This page follows a 63-residue minibinder against a GNAT family acetyltransferase from Alcaligenaceae, a member of a large enzyme family that moves acetyl groups from acetyl-CoA onto substrates. The structures were modelled, and the effects on binding were predicted by scoring those modelled interfaces; nothing here was measured.

Target sequence: MFEYRLLSPADIGEICRLQEVCYSADFHESPRSLLAKVLAAPQSCFLACREGRAVAYILALPWKAGEPIALDSACCSIPQAADCMYIHDMAVGPSARGGGAGRQLLERVHAVAERLSLRRHCLVAVQGAASFWERHGFRRQEAGSGIDSCLARYGPDALYMERIVPQAAYGGPPDML
Starting design: MEDEFDRFDREYAEELLESSKEMREYFKRKDYKDLEFTREEFDEMSKAIEERIRRLEEFLESS

The starting design placed a loop and two helices against the target. In its first helix, Met23 sat among target Pro9, Val38, Leu39 and Pro42, with Tyr26 and Phe27 also against Pro9. Leu16 lay on target Pro42 and Gln43, and Glu15 formed a salt bridge with target Arg115. The loop before this helix brought Glu4 to target Gln80 and Arg7 to Leu116 and Leu118. Phe37, between the helices, covered target Pro31, Arg32 and Leu35. In the second helix, Glu41 paired with target Arg32, Met45 lay on Arg32, Leu35 and Leu39, and the side chain of Arg52 hydrogen-bonded to the backbone of Leu39. This was the first reference, and each mutant was compared with the best design so far.

The first mutant combined E11K in helix 1 with E41I in helix 2. The pair was predicted to be harmless, ranking about level, and the reference stayed as it was. Glu11 had only grazed target Arg115, and Lys11 did the same. Glu41 had a salt bridge with target Arg32, while Ile41 made only marginal contact with Arg32 and Ala74. The contacts alone do not explain why losing that charge pair cost so little.

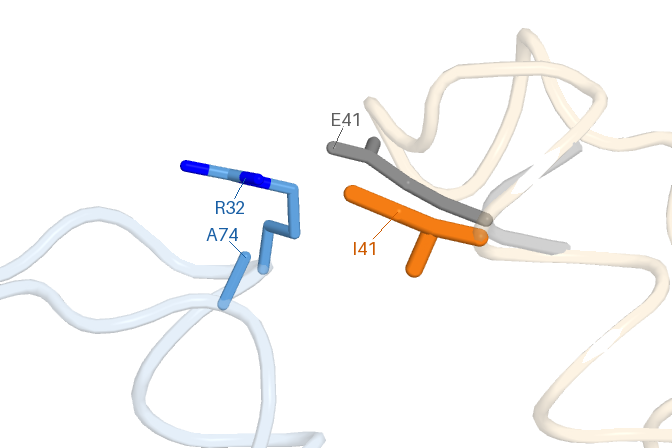
E41I, with the old side chain in gray, the new one in orange and target Arg32 and Ala74 in blue. Each close-up shows one of several predicted models, with close polar atoms joined by dashes; only those that persist from model to model count as bonds in the text.

The next mutant carried E2Q in the leading loop and E15P in helix 1. It ranked lower and was not kept. Glu2 had been only marginally near target Gln80, and Gln2 had no lasting contact. The larger change was at position 15, where the salt bridge to target Arg115 disappeared and Pro15 lay only loosely near target Leu6. The binder also shifted, and Ser19 lost its contacts with target Pro42 and Gln43. Proline has no charge to offer an arginine and fits poorly inside a helix, which may account for the drop.

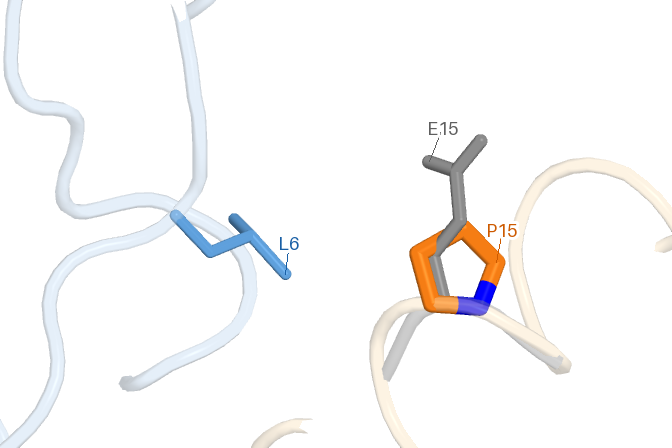
E15P beside target Leu6.

E11L and E15M were then tried together, both in helix 1 and both on the side near target Arg115. Predicted affinity fell, so the reference was unchanged. The model gave no reliable placement for either new side chain, so the new contacts cannot be read. What is clear is that two acidic residues near an arginine had become oily ones, and the lost charge attraction is a likely reason.

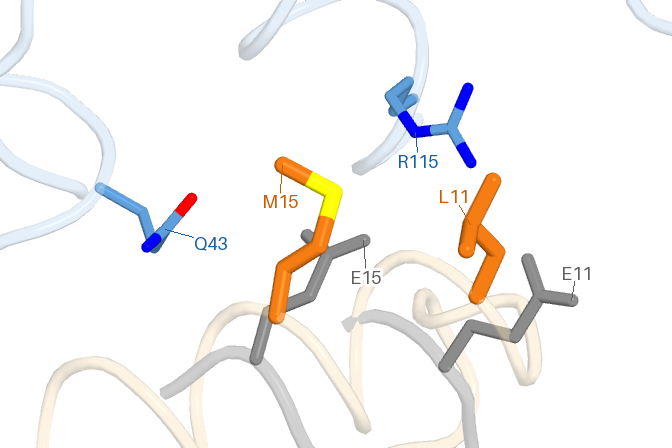
E15M and E11L near target Gln43 and Arg115.

Another mutant paired E4Q in the leading loop with F37K in the loop between the helices. This one was predicted to be harmful and was dropped. Glu4 had touched target Gln80; Gln4 kept no steady contact. Phe37 had covered target Pro31, Arg32 and Leu35, whereas Lys37 reached the backbone of Ala74 with a hydrogen bond. The binder moved, and Glu15 gave up its salt bridge with Arg115. Swapping an aromatic ring for a positive charge probably suited this partly oily, arginine-bearing patch badly.

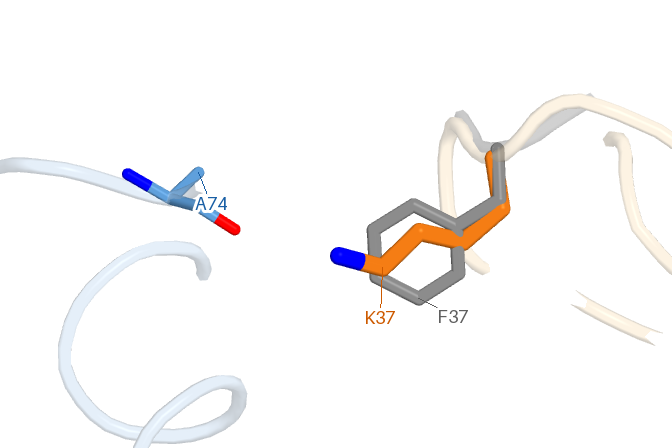
F37K with target Ala74.

E4N and L16Q came next, one in the leading loop and one in helix 1. The mutant ranked below the reference, which was retained. Before the change, Glu4 lay on target Gln80 and Leu16 on Pro42 and Gln43. Neither replacement was placed with confidence. Glutamine is more polar than leucine, so it may have been a weaker partner for Pro42, though the two edits cannot be separated.

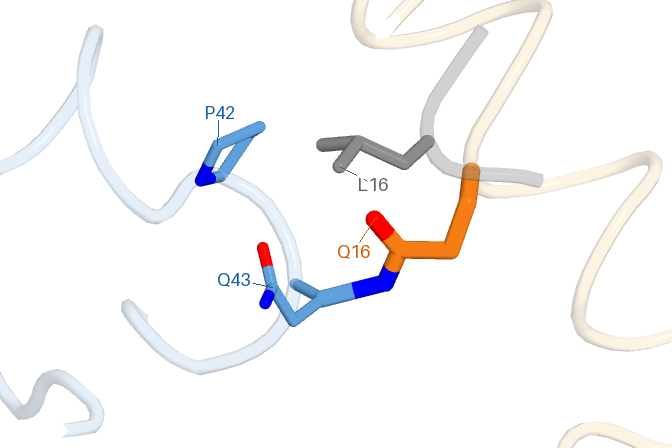
L16Q at target Pro42 and Gln43.

E15W and M23T, both in helix 1, made up the following mutant. Predicted affinity fell by a large margin, and neither edit was carried forward. Glu15 had held the salt bridge with target Arg115, and Met23 had filled the space among Pro9, Val38, Leu39 and Pro42. The new side chains had no dependable modelled position. The mutant gave up an acid facing an arginine and a long oily side chain on an oily patch, and together these losses could explain the size of the drop.

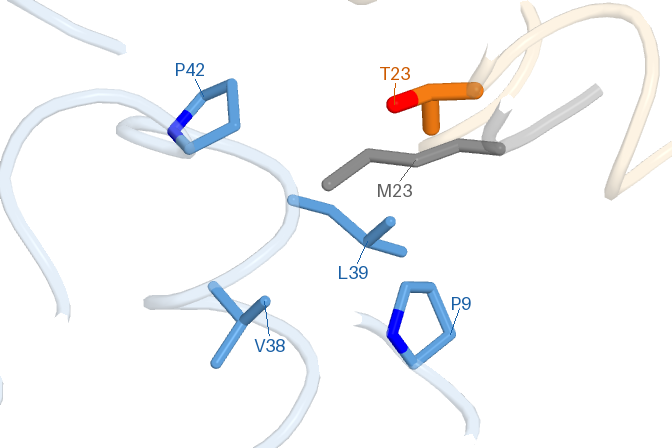
M23T among target Pro9, Val38, Leu39 and Pro42.

E15D was then combined with Y26W, again in helix 1. The mutant ranked higher and became the new reference, so Asp15 and Trp26 were carried forward. Asp15 kept the salt bridge with target Arg115. Tyr26 had touched target Pro9 and Ala10; Trp26 held Pro9 and reached Leu35 instead of Ala10. A larger aromatic surface over oily residues is a plausible source of the gain, but the two replacements were not tested apart.

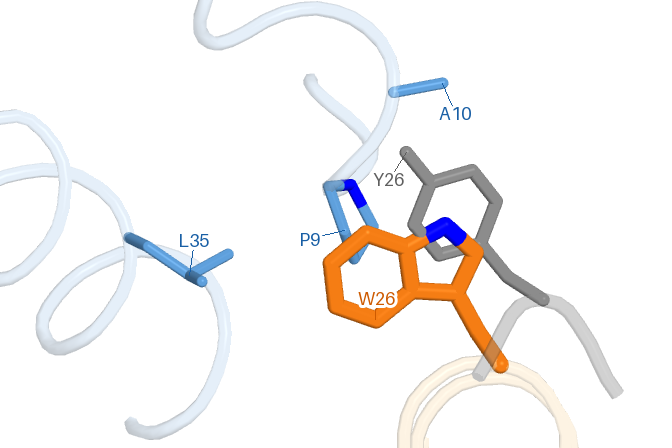
Y26W with target Pro9, Ala10 and Leu35.

On that background, L16W in helix 1 was joined by M45N in helix 2. The pair was predicted to be very helpful, and Trp16 and Asn45 entered the reference. Leu16 had touched target Pro42 and Gln43; Trp16 kept both and added Pro62 and Ile78. Met45 had been resting on target Ala36, Leu39 and Cys76, while the side chain of Asn45 hydrogen-bonded to the backbone of Ala74 and Cys76 and touched Cys75. Some of Arg7's contacts were lost. A broad aromatic ring suits prolines and a polar amide suits exposed backbone, so both may have contributed, in shares that remain unknown.

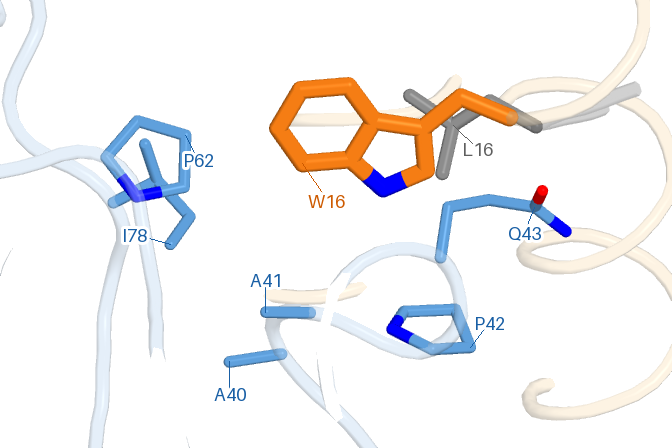
L16W across target Ala40, Ala41, Pro42, Gln43, Pro62 and Ile78.

E4A in the leading loop and W26M in helix 1 followed. This mutant ranked lower, leaving the reference in place. Glu4 had by now lost steady contact with the target, and Ala4 formed a backbone-to-backbone hydrogen bond with target Gln80. Arg7 also regained contacts around Ala82 and Leu116. Against those gains, Trp26 had covered target Pro9, Leu35 and Leu39, and Met26 kept only Pro9. The smaller, non-aromatic side chain may have given up too much oily surface.

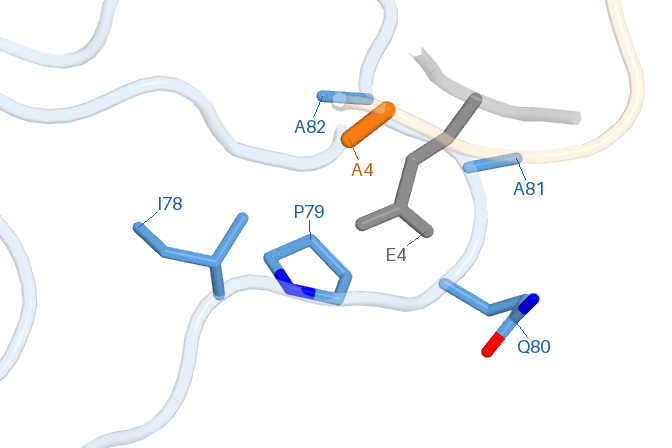
E4A along target Ile78, Pro79, Gln80, Ala81 and Ala82.

F27T, late in helix 1, was paired with L35I in the loop after it. Predicted affinity fell, and both edits were discarded. Phe27 had rested on target Leu39, while Thr27 had no steady contact. The binder's Ile35 kept the touch on target Leu35 and added Pro31 and Arg32, but Trp26 moved off target Leu35 and Leu39, and Trp16 lost Pro62. Threonine is smaller and more polar than phenylalanine, which probably left oily surface uncovered.

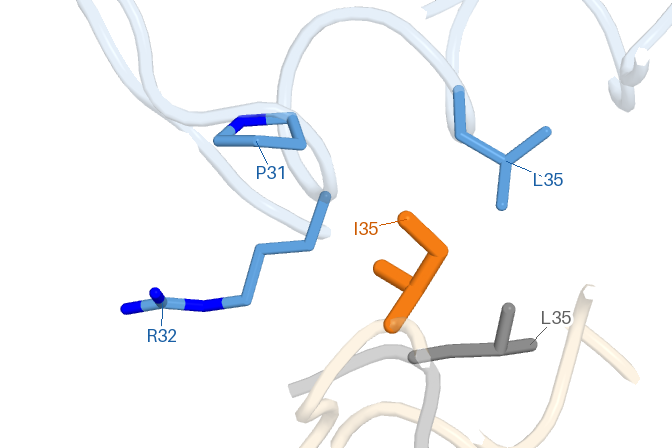
L35I near target Pro31, Arg32 and Leu35.

E4I, in the leading loop, was tested with M23L in helix 1. The mutant was predicted to be helpful and replaced the reference, bringing in Ile4 and Leu23. Glu4 had made no steady contact; Ile4 touched target Pro62, Ala82 and Leu118 and formed a backbone-to-backbone hydrogen bond with Gln80. Leu23 kept Met23's contacts with target Pro9, Leu39 and Pro42. Arg7 regained Leu116, although Trp26 lost Leu39. An oily side chain suits the oily neighbors around position 4, which may explain the gain, but no mutant isolated that edit.

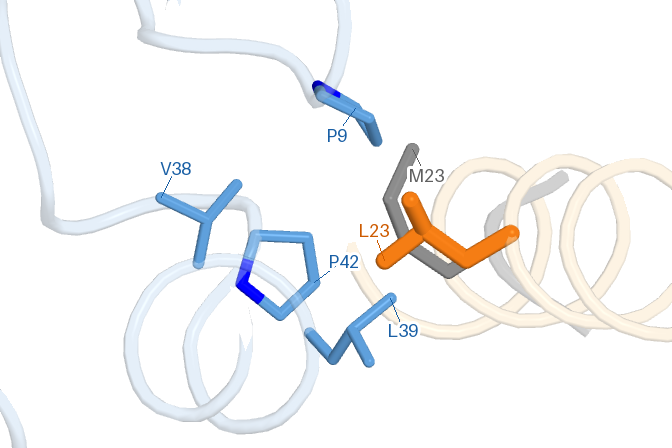
M23L among target Pro9, Val38, Leu39 and Pro42.

F8M in the leading loop and W26L in helix 1 were introduced together. The result ranked lower and the reference held. Phe8 had sat on target Leu116, which Met8 only grazed. Trp26 had covered target Pro9 and Leu35, and Leu26 kept just Pro9. Tyr12 also lost its hydrogen bond to the backbone of Gln43. Both edits removed an aromatic ring from an oily contact, the likeliest reason for the fall.

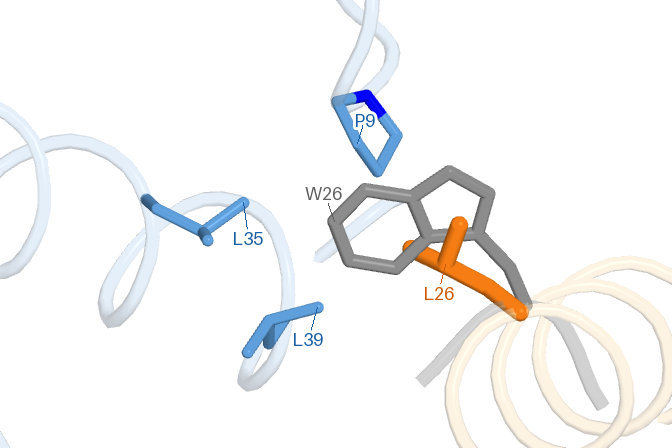
W26L with target Pro9, Leu35 and Leu39.

R52Y and R55Y changed two arginines near the end of helix 2. Predicted affinity dropped sharply, and neither was kept. The side chain of Arg52 had hydrogen-bonded to the backbone of target Leu39 and Ala40; Tyr52 lost those bonds and rested on Ile78. Tyr55 stayed on target Gln80, as Arg55 had. The missing backbone bonds at position 52 may be the main cost, though this remains an inference because both arginines changed at once.

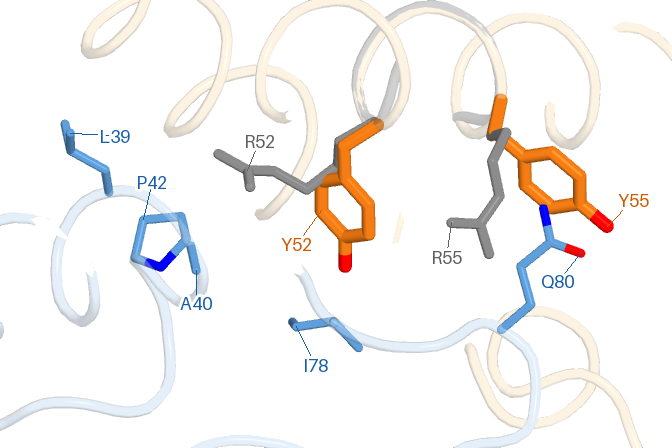
R52Y and R55Y around target Leu39, Ala40, Pro42, Ile78 and Gln80.

E36G in the loop between the helices was combined with E51K in helix 2. The mutant ranked about the same, so the reference did not change. Glu36 and Gly36 each made only marginal contact with target Arg32, and neither Glu51 nor Lys51 had a steady contact. Tyr12 lost its hydrogen bond to the backbone of Gln43. With so little target contact at either site, a small effect is unsurprising.

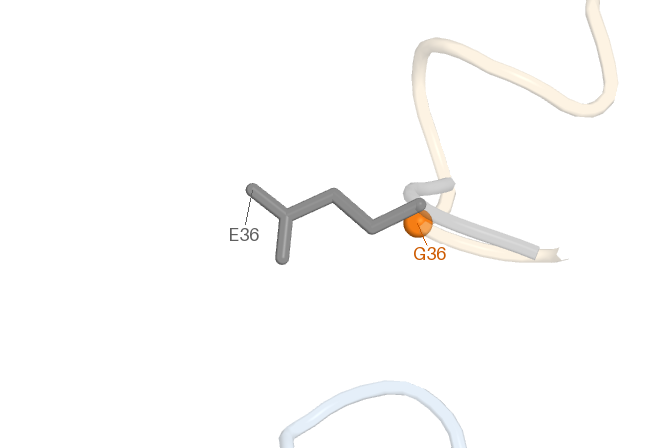
E36G, with no target residue close enough to be drawn.

L23H in helix 1 and L35V in the following loop made the next pair. It was predicted to be harmful, and the reference stayed. His23 kept Leu23's contacts with target Pro9, Leu39 and Pro42 and even added Val38, while the binder's Val35 still touched target Leu35. Elsewhere, Ile4 lost Leu118 and Trp16 lost Ala41. Histidine's more polar ring may be a poorer match for this oily patch despite the similar contacts.

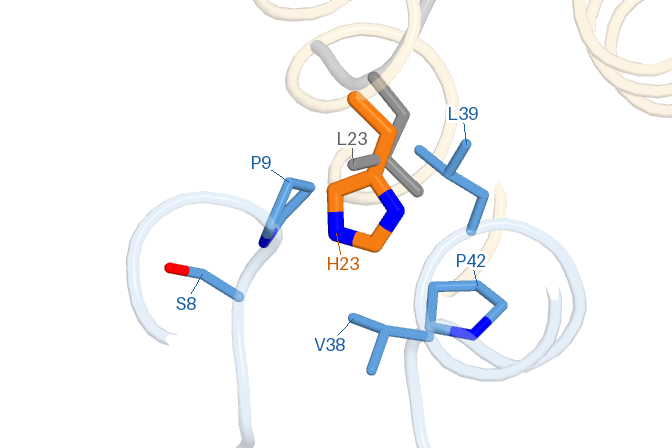
L23H near target Ser8, Pro9, Val38, Leu39 and Pro42.

F8W and F37W enlarged two aromatic residues in separate loops. The mutant ranked far lower and was set aside. Trp8 still touched target Leu116. Phe37 had covered target Arg32, Leu35 and Ala74; Trp37 kept the first two but exchanged Ala74 for Leu39. Arg7 lost its contacts with Leu116, and Ile4 lost Leu118. The extra bulk may have disturbed neighboring contacts, but the contacts seen in the model do not fully explain so large a drop.

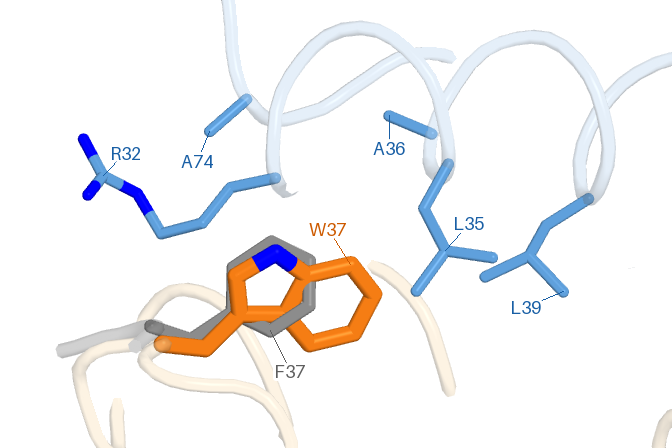
F37W with target Arg32, Leu35, Ala36, Leu39 and Ala74.

The best design overall was therefore the E4I and M23L mutant, which also carried E15D, Y26W, L16W and M45N. It ranked far above the starting design, and its modelled interface was confident.

Best design: MEDIFDRFDREYAEDWLESSKELREWFKRKDYKDLEFTREEFDENSKAIEERIRRLEEFLESS

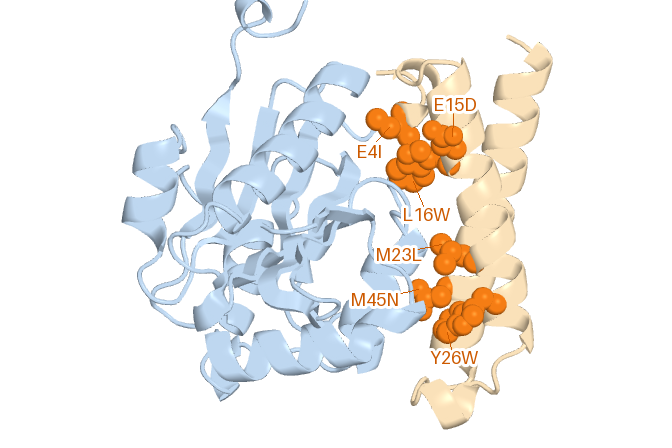
The whole complex, with the target in pale blue, the binder in pale orange and the side chains that differ from the start as orange spheres.

In this model, Asp9 and Glu11 held salt bridges with target Arg115, while Asp15 instead made a backbone hydrogen bond to Gln43.

Taken together, the predictions favor a binder that covers the target's proline- and leucine-rich surface with oily and aromatic side chains, and places polar groups where they meet arginines or open backbone. Tryptophan looked best at positions 16 and 26, while methionine or leucine at 26 came with losses. Position 23 favored leucine or methionine over threonine or histidine, and position 4 favored isoleucine. Phenylalanine was the safest choice at 8, 27 and 37: at 8 and 37, changed together, even the larger tryptophan came with a large loss. Near target Arg115, an acid at 15 was favored over proline, methionine or tryptophan. In helix 2, asparagine at 45 and arginine at 52 appeared useful for bonding to target backbone, and Arg55 is best left alone, since it was changed only alongside Arg52. Positions 36 and 51 seemed tolerant, and the salt bridge from Glu41 to target Arg32 looked dispensable in the one mutant that removed it. Because every mutant carried two edits, these are preferences for each position, not proven individual effects.